# Side-chain swaps in a minibinder against a bacterial aldo-keto reductase

The target was a bacterial aldo-keto reductase.

Target sequence: MAYGGAETSQAINTIHAAMDMGVTFLDTAEVYGPFDNEVLVGKAIKGFRDKVQIATKFGFRILPTGQGLERMAGVDSRPAHIRESVEGSLKRLNVETIDLLYQHRVDPAVPVEEVVGTMADLVKEGKIRHIGLSEVSAQTLRRACKVHPIAAVQTEYSLWSREPEGGILHTCRELGSALCHTARLAAAS

Starting binder sequence: MSAFLIFRDADGSSVFRLNLEPEGGRVRVTFENISLAEPRRATVDAPVSIDSDEFRRSLKDAIREAR

Predicted structure:
């Protein structure tokens, strides 16, 4: 159980406080919860859609039963699964269009060109506006950009990735993709 | 159970991770500025029954502190 009534109210209050402070680009994912985080965001943005940008992510296989992380069963970026994920995210977020959709992790069984091709079809259909990739190499980004512009790349800072400027950072600058860094957090819990 | 969001200031100056940890009669919210190599953090830890206006003021102060 993700939230009780009072806990849900305070989570929504928290998101609203952030929005009031101009923090209006909300970045969630299908796997968070799973699903429950997108539902929470959908509740919080009801009546405020025009004041926020919403990013979410697909690409993990999520089992129909189980609890939390037990439901994660690897990656799946087959075209049919991408579409299923996006339709689910649109419903949970209660929006007609996702502003930025990320592939959350590379699926080695599916060429990035095919993944981006499917995402580009969803752009054309008006279901997503912009395409992002998470945790990709510079080479993968270059391949992806030949198919459709990539608006953003998300990556986690770490000691191993401190020296990315000749790689992914440089490539993002060259290709006009925004680079979104996240700090690695210690596993405190 | 906890939940988190990653989001940006509207002016693009900061990237935050928001972590919400409701547990028992309390709620803990952490704002972490992850656009910094050494992230700044601010935390609000309050009874779940806290007055909404008071809670929102504390949250806004925490966001400002984390910037």
């Amino acid at each position: 159980m993700a939230y009780g009534g009072a806990e849900t109210s305070q989570a929504i209050n928290t998101i609203h406080a952030a929005m009031d402070m101009g923090v209006t680009f909300l970045d969630t994912a299908e796997v968070y919860g799973p699903f429950d985080n997108e539902v929470l965001v959908g509740k919080a943005i009801k009546g405020f859609r025009d004041k926020v940008q919403i990013a979410t992510k697909f690409g993990f296989r999520i089992l129909p039963t189980g609890q939390g992380l037990e439901r994660m069963a690897g990656v799946d970026s087959r075209p049919a699964h991408i579409r299923e994920s996006v339709e689910g995210s649109l419903k949970r977020l209660n929006v007609e269009t996702i502003d930025l959709l990320y592939q959350h992790r590379v699926d080695p069984a599916v060429p990035v060109e095919e993944v981006v091709g499917t995402m580009a079809d969803l752009v054309k259909e008006g279901k997503i506006r912009h395409i992002g990739l998470s945790e990709v190499s510079a080479q993968t980004l270059r391949r992806a950009c030949k198919v459709h512009p990539i608006a953003a790349v998300q990556t986690e800072y770490s000691l191993w990735s401190r020296e990315p400027e000749g790689g992914i950072l440089h490539t993002c600058r060259e290709l006009g993709s925004a680079l979104c860094h996240t700090a690695r957090l210690a596993a405190a819990s | 159970m906890s939940a988190f969001l990653i989001f940006r200031d509207a002016d693009g100056s900061s990237v935050f991770r928001l972590n919400l940890e409701p547990e028992g009669g309390r709620v803990r919210v952490t704002f972490e500025n992850i656009s910094l190599a050494e992230p700044r953090r601010a935390t609000v830890d309050a009874p779940v029954s806290i007055d909404s206006d008071e809670f929102r003021r504390s949250l806004k102060d925490a966001i400002r502190e984390a910037r």

The structures and binding effects described here, however plausible, were computed rather than measured.

## Trial 1

The binder received leucine in place of Ala3, a first-strand residue that only grazed target Tyr3 and Asn37. The swap was predicted to help binding greatly and was carried forward. Leu3 packed against target Ile15, Asn37 and Leu40, probably covering a largely nonpolar patch beyond alanine's reach. Binder Ser2 also gained a backbone hydrogen bond to target Asn37.

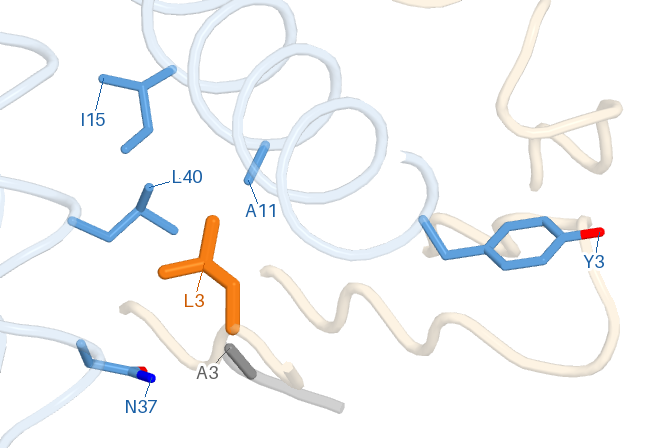
Leucine (orange) in place of Ala3 (gray), with target Tyr3, Ala11, Ile15, Asn37 and Leu40 in blue. Dashes in these pictures mark polar contacts in a single prediction; the discussion ignores those that don't recur across predictions.

## Trial 2

Leucine was tried in place of Phe55, which lay in the binder's helix against target Gln10 and Asn13. The modelled interaction lost much strength against the best design so far, and Phe55 stayed. Leu55 reached only Gln10, suggesting that hydrophobicity alone could not substitute for the ring's broad face.

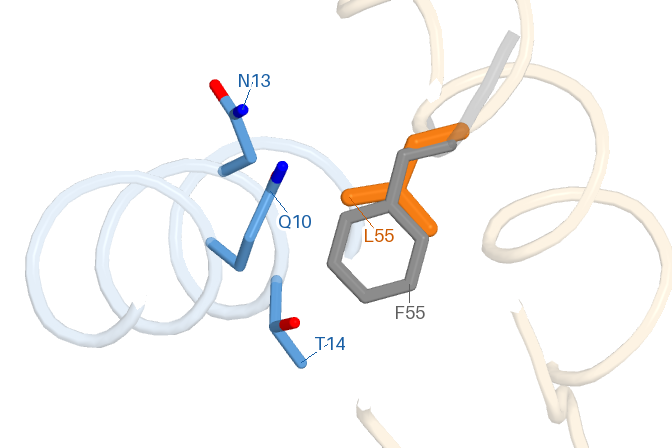
Leucine in place of Phe55, with target Gln10, Asn13 and Thr14.

## Trial 3

This trial put alanine in place of Val48, histidine in place of Ser52 and glutamate in place of Lys60. Val48 had touched target Ala6, Glu7 and Gln10, and Ser52 had hydrogen-bonded to target Asn13. Lys60 had met target Ala17 and Met21 and formed a salt bridge with Asp20.

Following these swaps, the binder was expected to bind less tightly, and none was kept. Ala48 preserved its contacts and His52 added target Ser9, but Glu60 retained only Met21. Repulsion from Asp20 may have contributed, although no swap was tested alone.

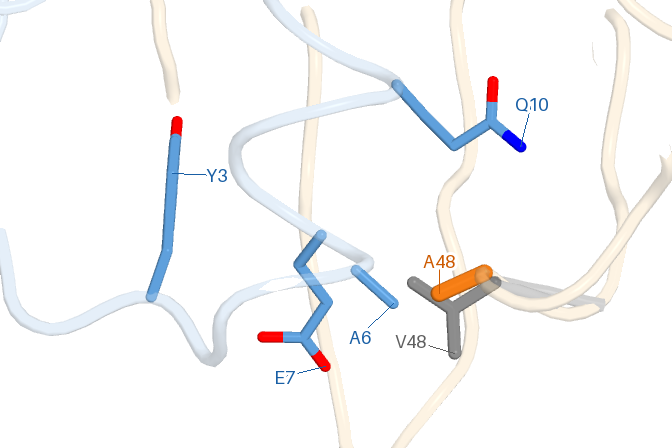
Alanine in place of Val48, with target Tyr3, Ala6, Glu7 and Gln10.

## Trial 4

Methionine went in place of Asp9, a first-strand residue that brushed target Met21, Gly22 and Val23. The computed verdict was essentially unchanged binding, so the swap was set aside. Met9 settled against Gly22 and Val23, but binder Phe16 lost its contact with Val23, perhaps cancelling the benefit.

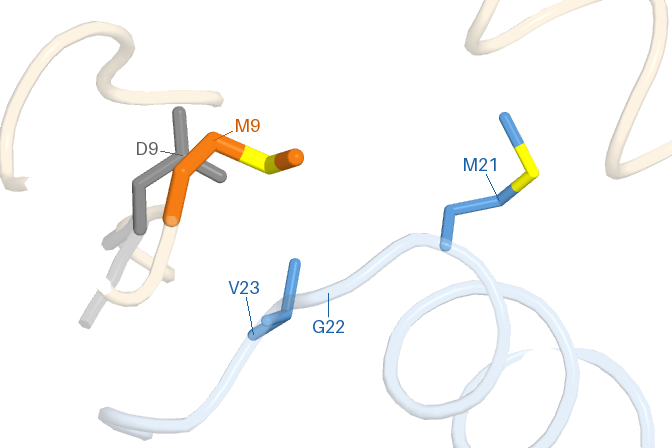
Methionine in place of Asp9, with target Met21, Gly22 and Val23.

## Trial 5

The binder's third strand received asparagine in place of Val29, which scarcely reached target Thr14. The swap was predicted to hurt binding severely and was dropped. Asn29 hydrogen-bonded to Thr14, but one bond may not have repaid the cost of stripping water from an amide.

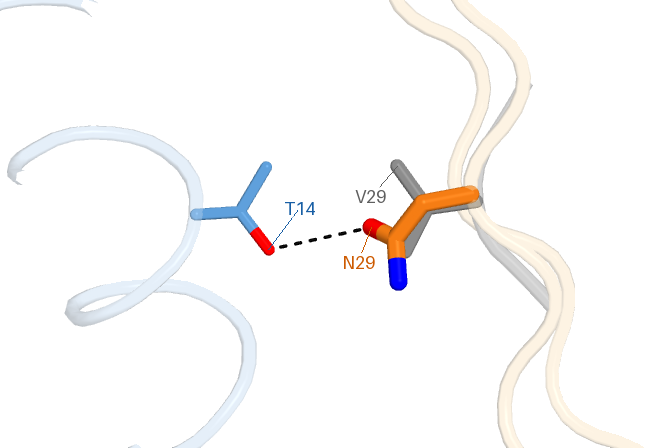
Asparagine in place of Val29, with target Thr14.

## Trial 6

Asparagine was tried in place of Ile50, a loop residue with a backbone hydrogen bond to target Gln10. The predicted interaction lost strength against the best design so far, and Ile50 remained. The bond survived, so the contacts did not explain the loss.

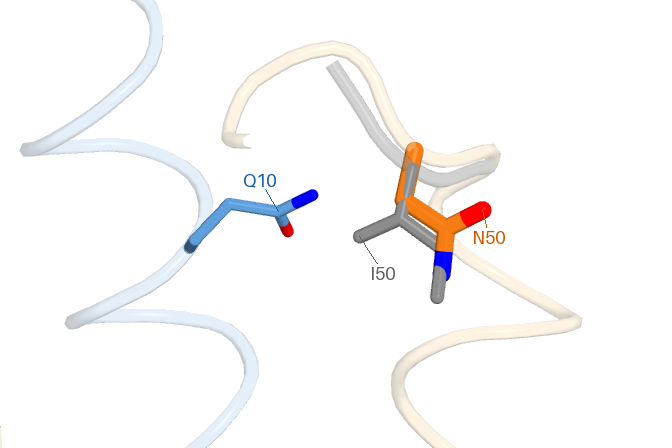
Asparagine in place of Ile50, with target Gln10.

## Trial 7

Leucine went in place of Ala10, a loop residue whose backbone hydrogen-bonded to that of target Gly22. Following this swap, the binder was expected to bind less tightly, and alanine was retained. Leu10 touched target Gln53 but lost the Gly22 bond, possibly because its bulk displaced the loop.

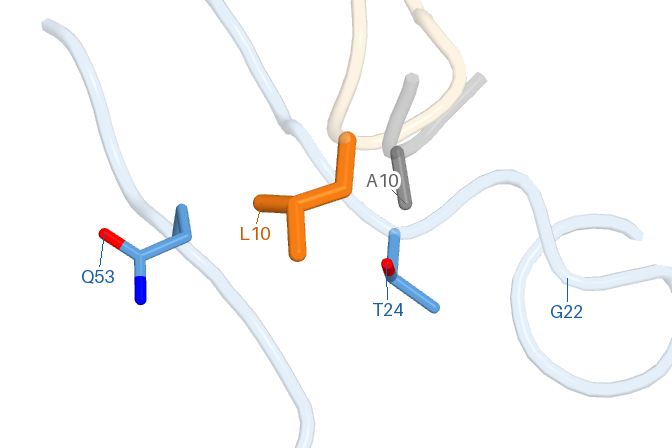
Leucine in place of Ala10, with target Gly22, Thr24 and Gln53.

## Trial 8

The second strand received histidine in place of Leu18, which rested on target Thr14. The computed verdict was reduced binding, and the swap was discarded. His18 still met Thr14, while binder Ser2 lost its bond to target Asn37. The polar ring perhaps suited threonine's methyl group less well than leucine had.

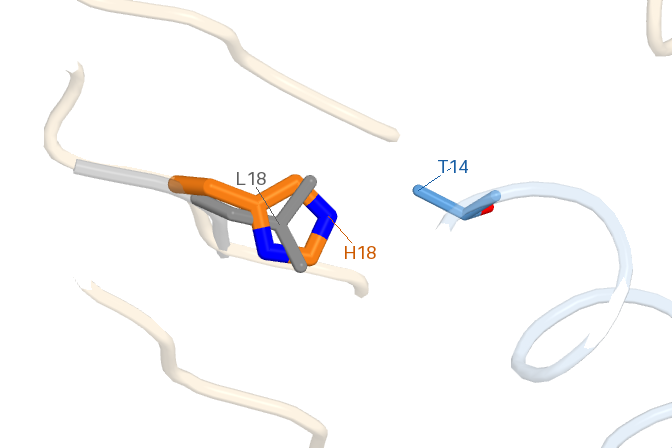
Histidine in place of Leu18, with target Thr14.

## Trial 9

This variant combined phenylalanine in place of Leu3, valine in place of Ile50 and arginine in place of Phe55. On the target, Leu3 had touched Ile15, Asn37 and Leu40, Ile50 had bonded to Gln10, and Phe55 had covered Gln10 and Asn13.

The combination was predicted to hurt binding greatly and was rejected. Phe3 added target Tyr3, Val50 made no lasting contact, and Arg55 hydrogen-bonded to Gln10 but left Asn13. Losing the ring at position 55 was a plausible cause, given trial 2, though the other swaps could have contributed.

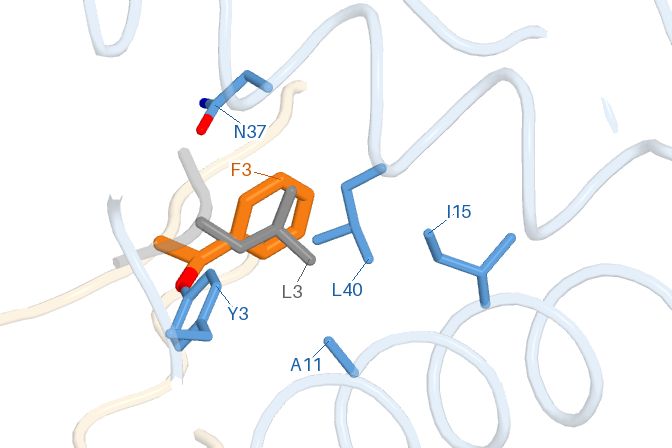
Phenylalanine in place of Leu3, with target Tyr3, Ile15, Asn37 and Leu40.

## Trial 10

The binder received aspartate in place of Ser2, arginine in place of Lys60 and glutamate in place of Arg67. The old residues had bonded to target Asn37, Asp20 and the Met21 backbone, respectively.

The modelled interaction lost much strength against the best design so far, and all three were dropped. Arg60 preserved the salt bridge, whereas Asp2 and Glu67 lost their hydrogen bonds. Those losses may have mattered, but the individual effects could not be separated.

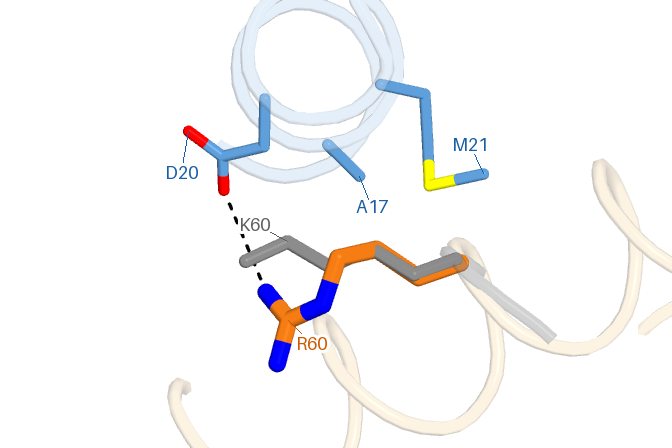
Arginine in place of Lys60, with target Ala17, Asp20 and Met21.

## Trial 11

Asparagine went in place of Phe55, the ring lying across target Gln10 and Asn13. Following this swap, the binder was expected to bind far less tightly, so Phe55 stayed. Asn55 hydrogen-bonded to Gln10 but packed against neither residue. The binder shifted, and its Arg8 lost a backbone bond to target Thr24. A small polar group apparently could not replace the ring's packing.

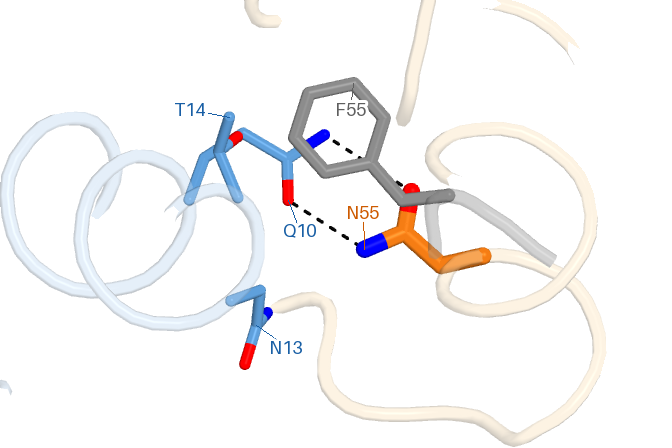
Asparagine in place of Phe55, with target Gln10, Asn13 and Thr14.

## Trial 12

Tyrosine was tried in place of Leu5, which extended from the first strand to target Ile15, Thr28 and Val41. The predicted verdict was reduced binding, and leucine was retained. Tyr5 traded Thr28 for target Asn37, while binder Leu3 lost target Ile15 and Leu40. The larger ring probably crowded its neighbor.

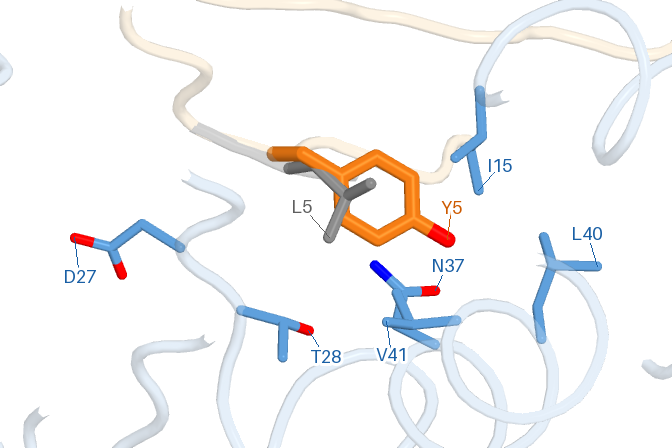
Tyrosine in place of Leu5, with target Ile15, Thr28, Asn37, Leu40 and Val41.

## Trial 13

Glutamine went in place of Ala10, the backbone partner of target Gly22. The swap was predicted to leave binding about the same and was not kept. Like leucine, glutamine lost the Gly22 bond, but it hydrogen-bonded to target Thr24, which may have compensated.

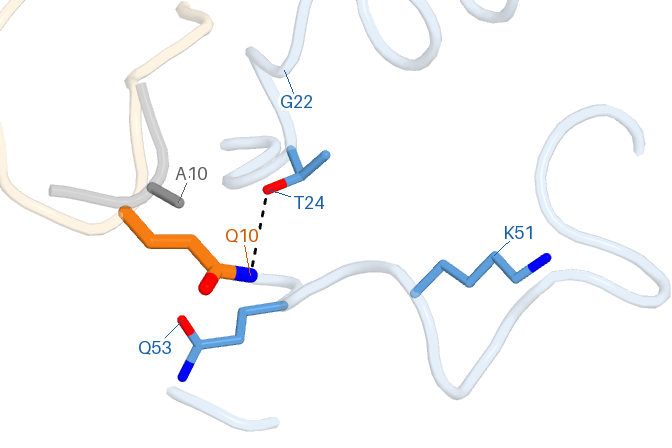
Glutamine in place of Ala10, with target Gly22, Thr24, Lys51 and Gln53.

## Trial 14

This trial combined methionine in place of Asp9, serine in place of Pro22 and valine in place of Leu59. Asp9 had skimmed target Met21, Gly22 and Val23. Pro22, in the second strand, had touched target Glu7, and the helical Leu59 had met target Thr14 and Ala17.

The modelled interaction gained strength over the best design so far, and all three were carried forward. Met9 packed against Gly22 and Val23, binder Ser22 added a hydrogen bond to Glu7, and Val59 kept both partners. Since Met9 alone had been neutral, the gain probably involved one or both of the other swaps.

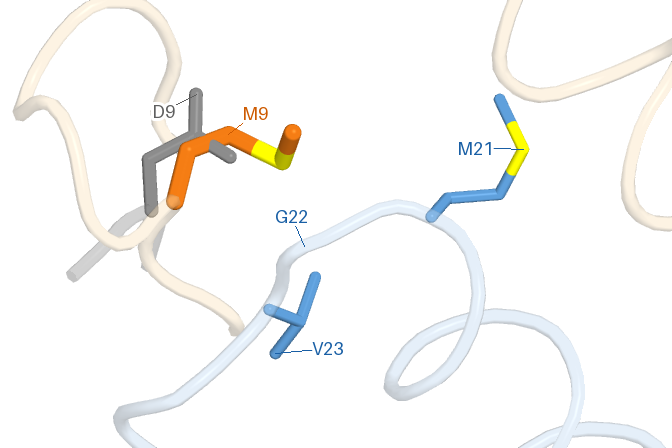
Methionine in place of Asp9, with target Met21, Gly22 and Val23.

## Trial 15

The first strand received tyrosine in place of Ser2, methionine in place of Arg8 and valine in place of Met9. On the target, Ser2 had grazed Asn37, Arg8 had paired with the backbone of Thr24 and Phe25, and Met9 had covered Gly22 and Val23.

The computed verdict was essentially unchanged binding, and none was adopted. Tyr2 made a backbone hydrogen bond to target Tyr3 while Val9 loosened its contacts, possibly an even trade. Met8 preserved the pairing, which used main-chain atoms.

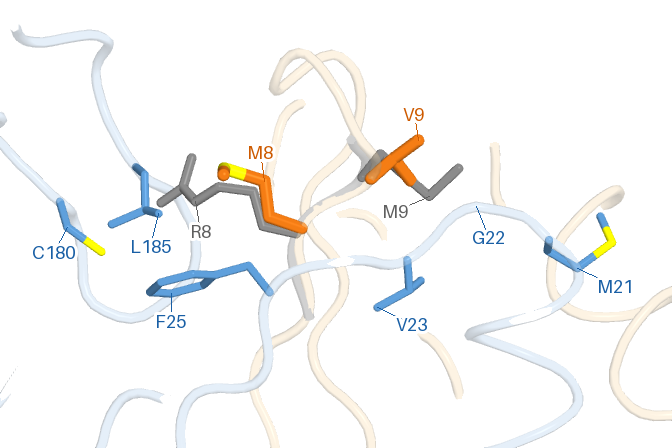
Methionine in place of Arg8 and valine in place of Met9, with target Gly22, Val23 and Phe25.

## Trial 16

Phenylalanine was tried in place of Ile63, a helix residue touching target Ala18 and Met21. The swap made little predicted difference to binding, so Ile63 stayed. Phe63 kept Met21 and exchanged Ala18 for target Val23, apparently one nonpolar contact for an equivalent one.

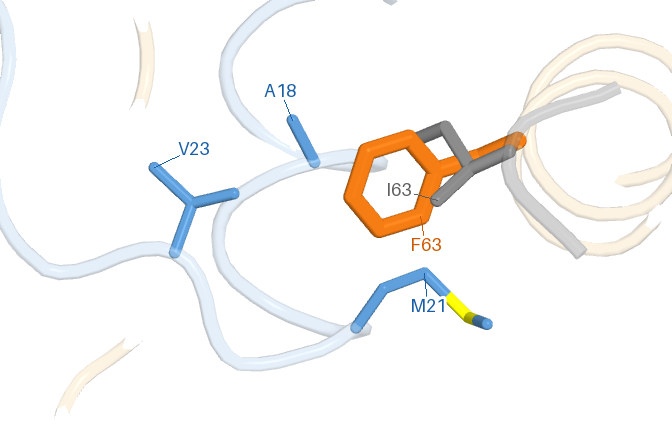
Phenylalanine in place of Ile63, with target Ala18, Met21 and Val23.

## Trial 17

Leucine went in place of Phe7, a first-strand residue contacting target Ile15, Ala18, Val23 and Leu26. The swap was predicted to help binding and was carried forward. Leu7 touched only Val23 and Leu26, so the contacts did not explain the gain. A smaller, more flexible side chain may have fitted with less strain.

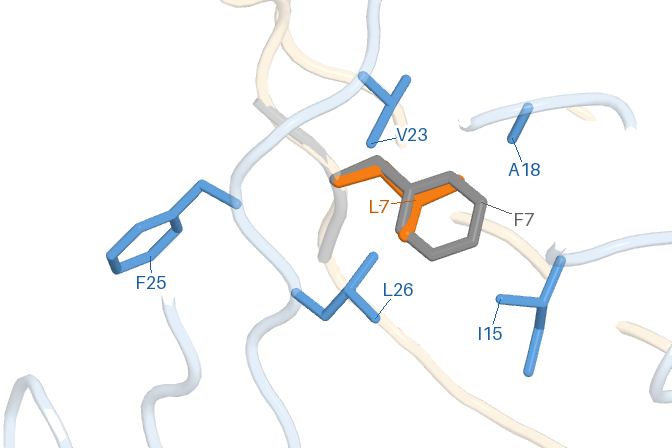
Leucine in place of Phe7, with target Ile15, Ala18, Val23 and Leu26.

## Trial 18

Asparagine was tried in place of Lys60, which touched target Ala17 and Met21 and formed the salt bridge with Asp20. The modelled interaction roughly kept the strength of the best design so far, and Lys60 remained. Asn60 reached only Met21, but binder Arg56 gave up its hydrogen bond to target Asn13 and bridged to Asp20, perhaps making up the loss.

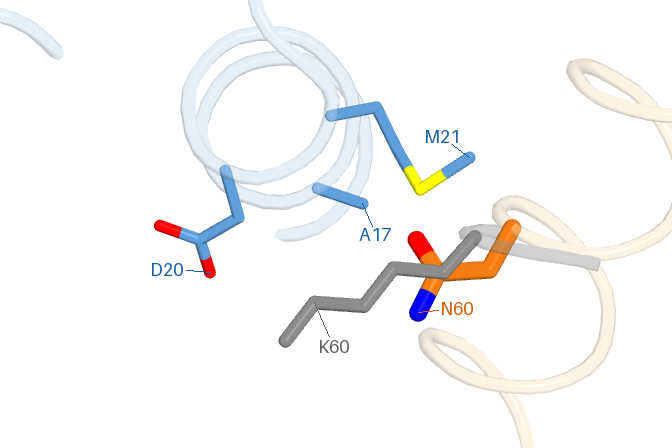
Asparagine in place of Lys60, with target Ala17, Asp20 and Met21.

## What this target wants from a binder

The best design overall came from trial 17 and carried Leu3, Leu7, Met9, Ser22 and Val59. Its predicted binding was far better than that of the start, and its interface was modelled with confidence.

Final binder sequence: MSLFLILRMADGSSVFRLNLESEGGRVRVTFENISLAEPRRATVDAPVSIDSDEFRRSVKDAIREAR

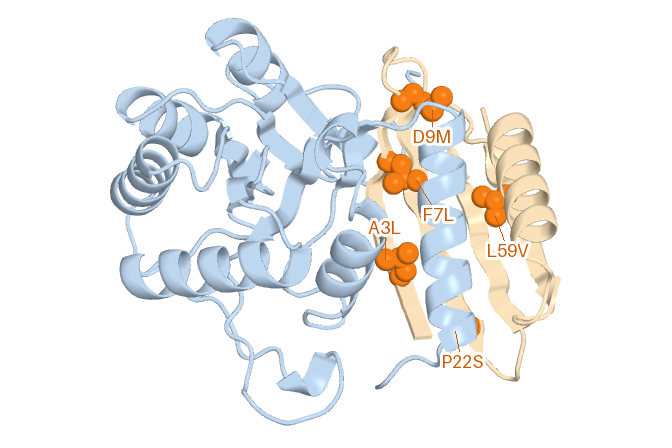
The final complex, with the target pale blue, the binder pale orange and side chains differing from the start as orange spheres.

The predictions favored a first strand paired with the backbone of target Thr24, Phe25 and Asp27, with leucines at binder positions 3, 5 and 7 facing the target's nonpolar Ile15, Val23, Leu26, Leu40 and Val41. Moderate size appeared to suit this surface, since alanine at 3, tyrosine at 5 and phenylalanine at 7 all fared worse.

Along the target helix bearing Gln10, Asn13 and Thr14, they favored the binder's aromatic Phe55 and nonpolar Leu18, Val29 and Ile50. Binder position 63 accepted either isoleucine or phenylalanine, and target Asp20 seemed best served by a positive partner, whether from binder position 60 or 56.

The swaps to avoid, by these predictions, were removal of the ring at binder position 55, leucine at 10, and polar side chains at 18, 29 or 50, even where a new hydrogen bond formed.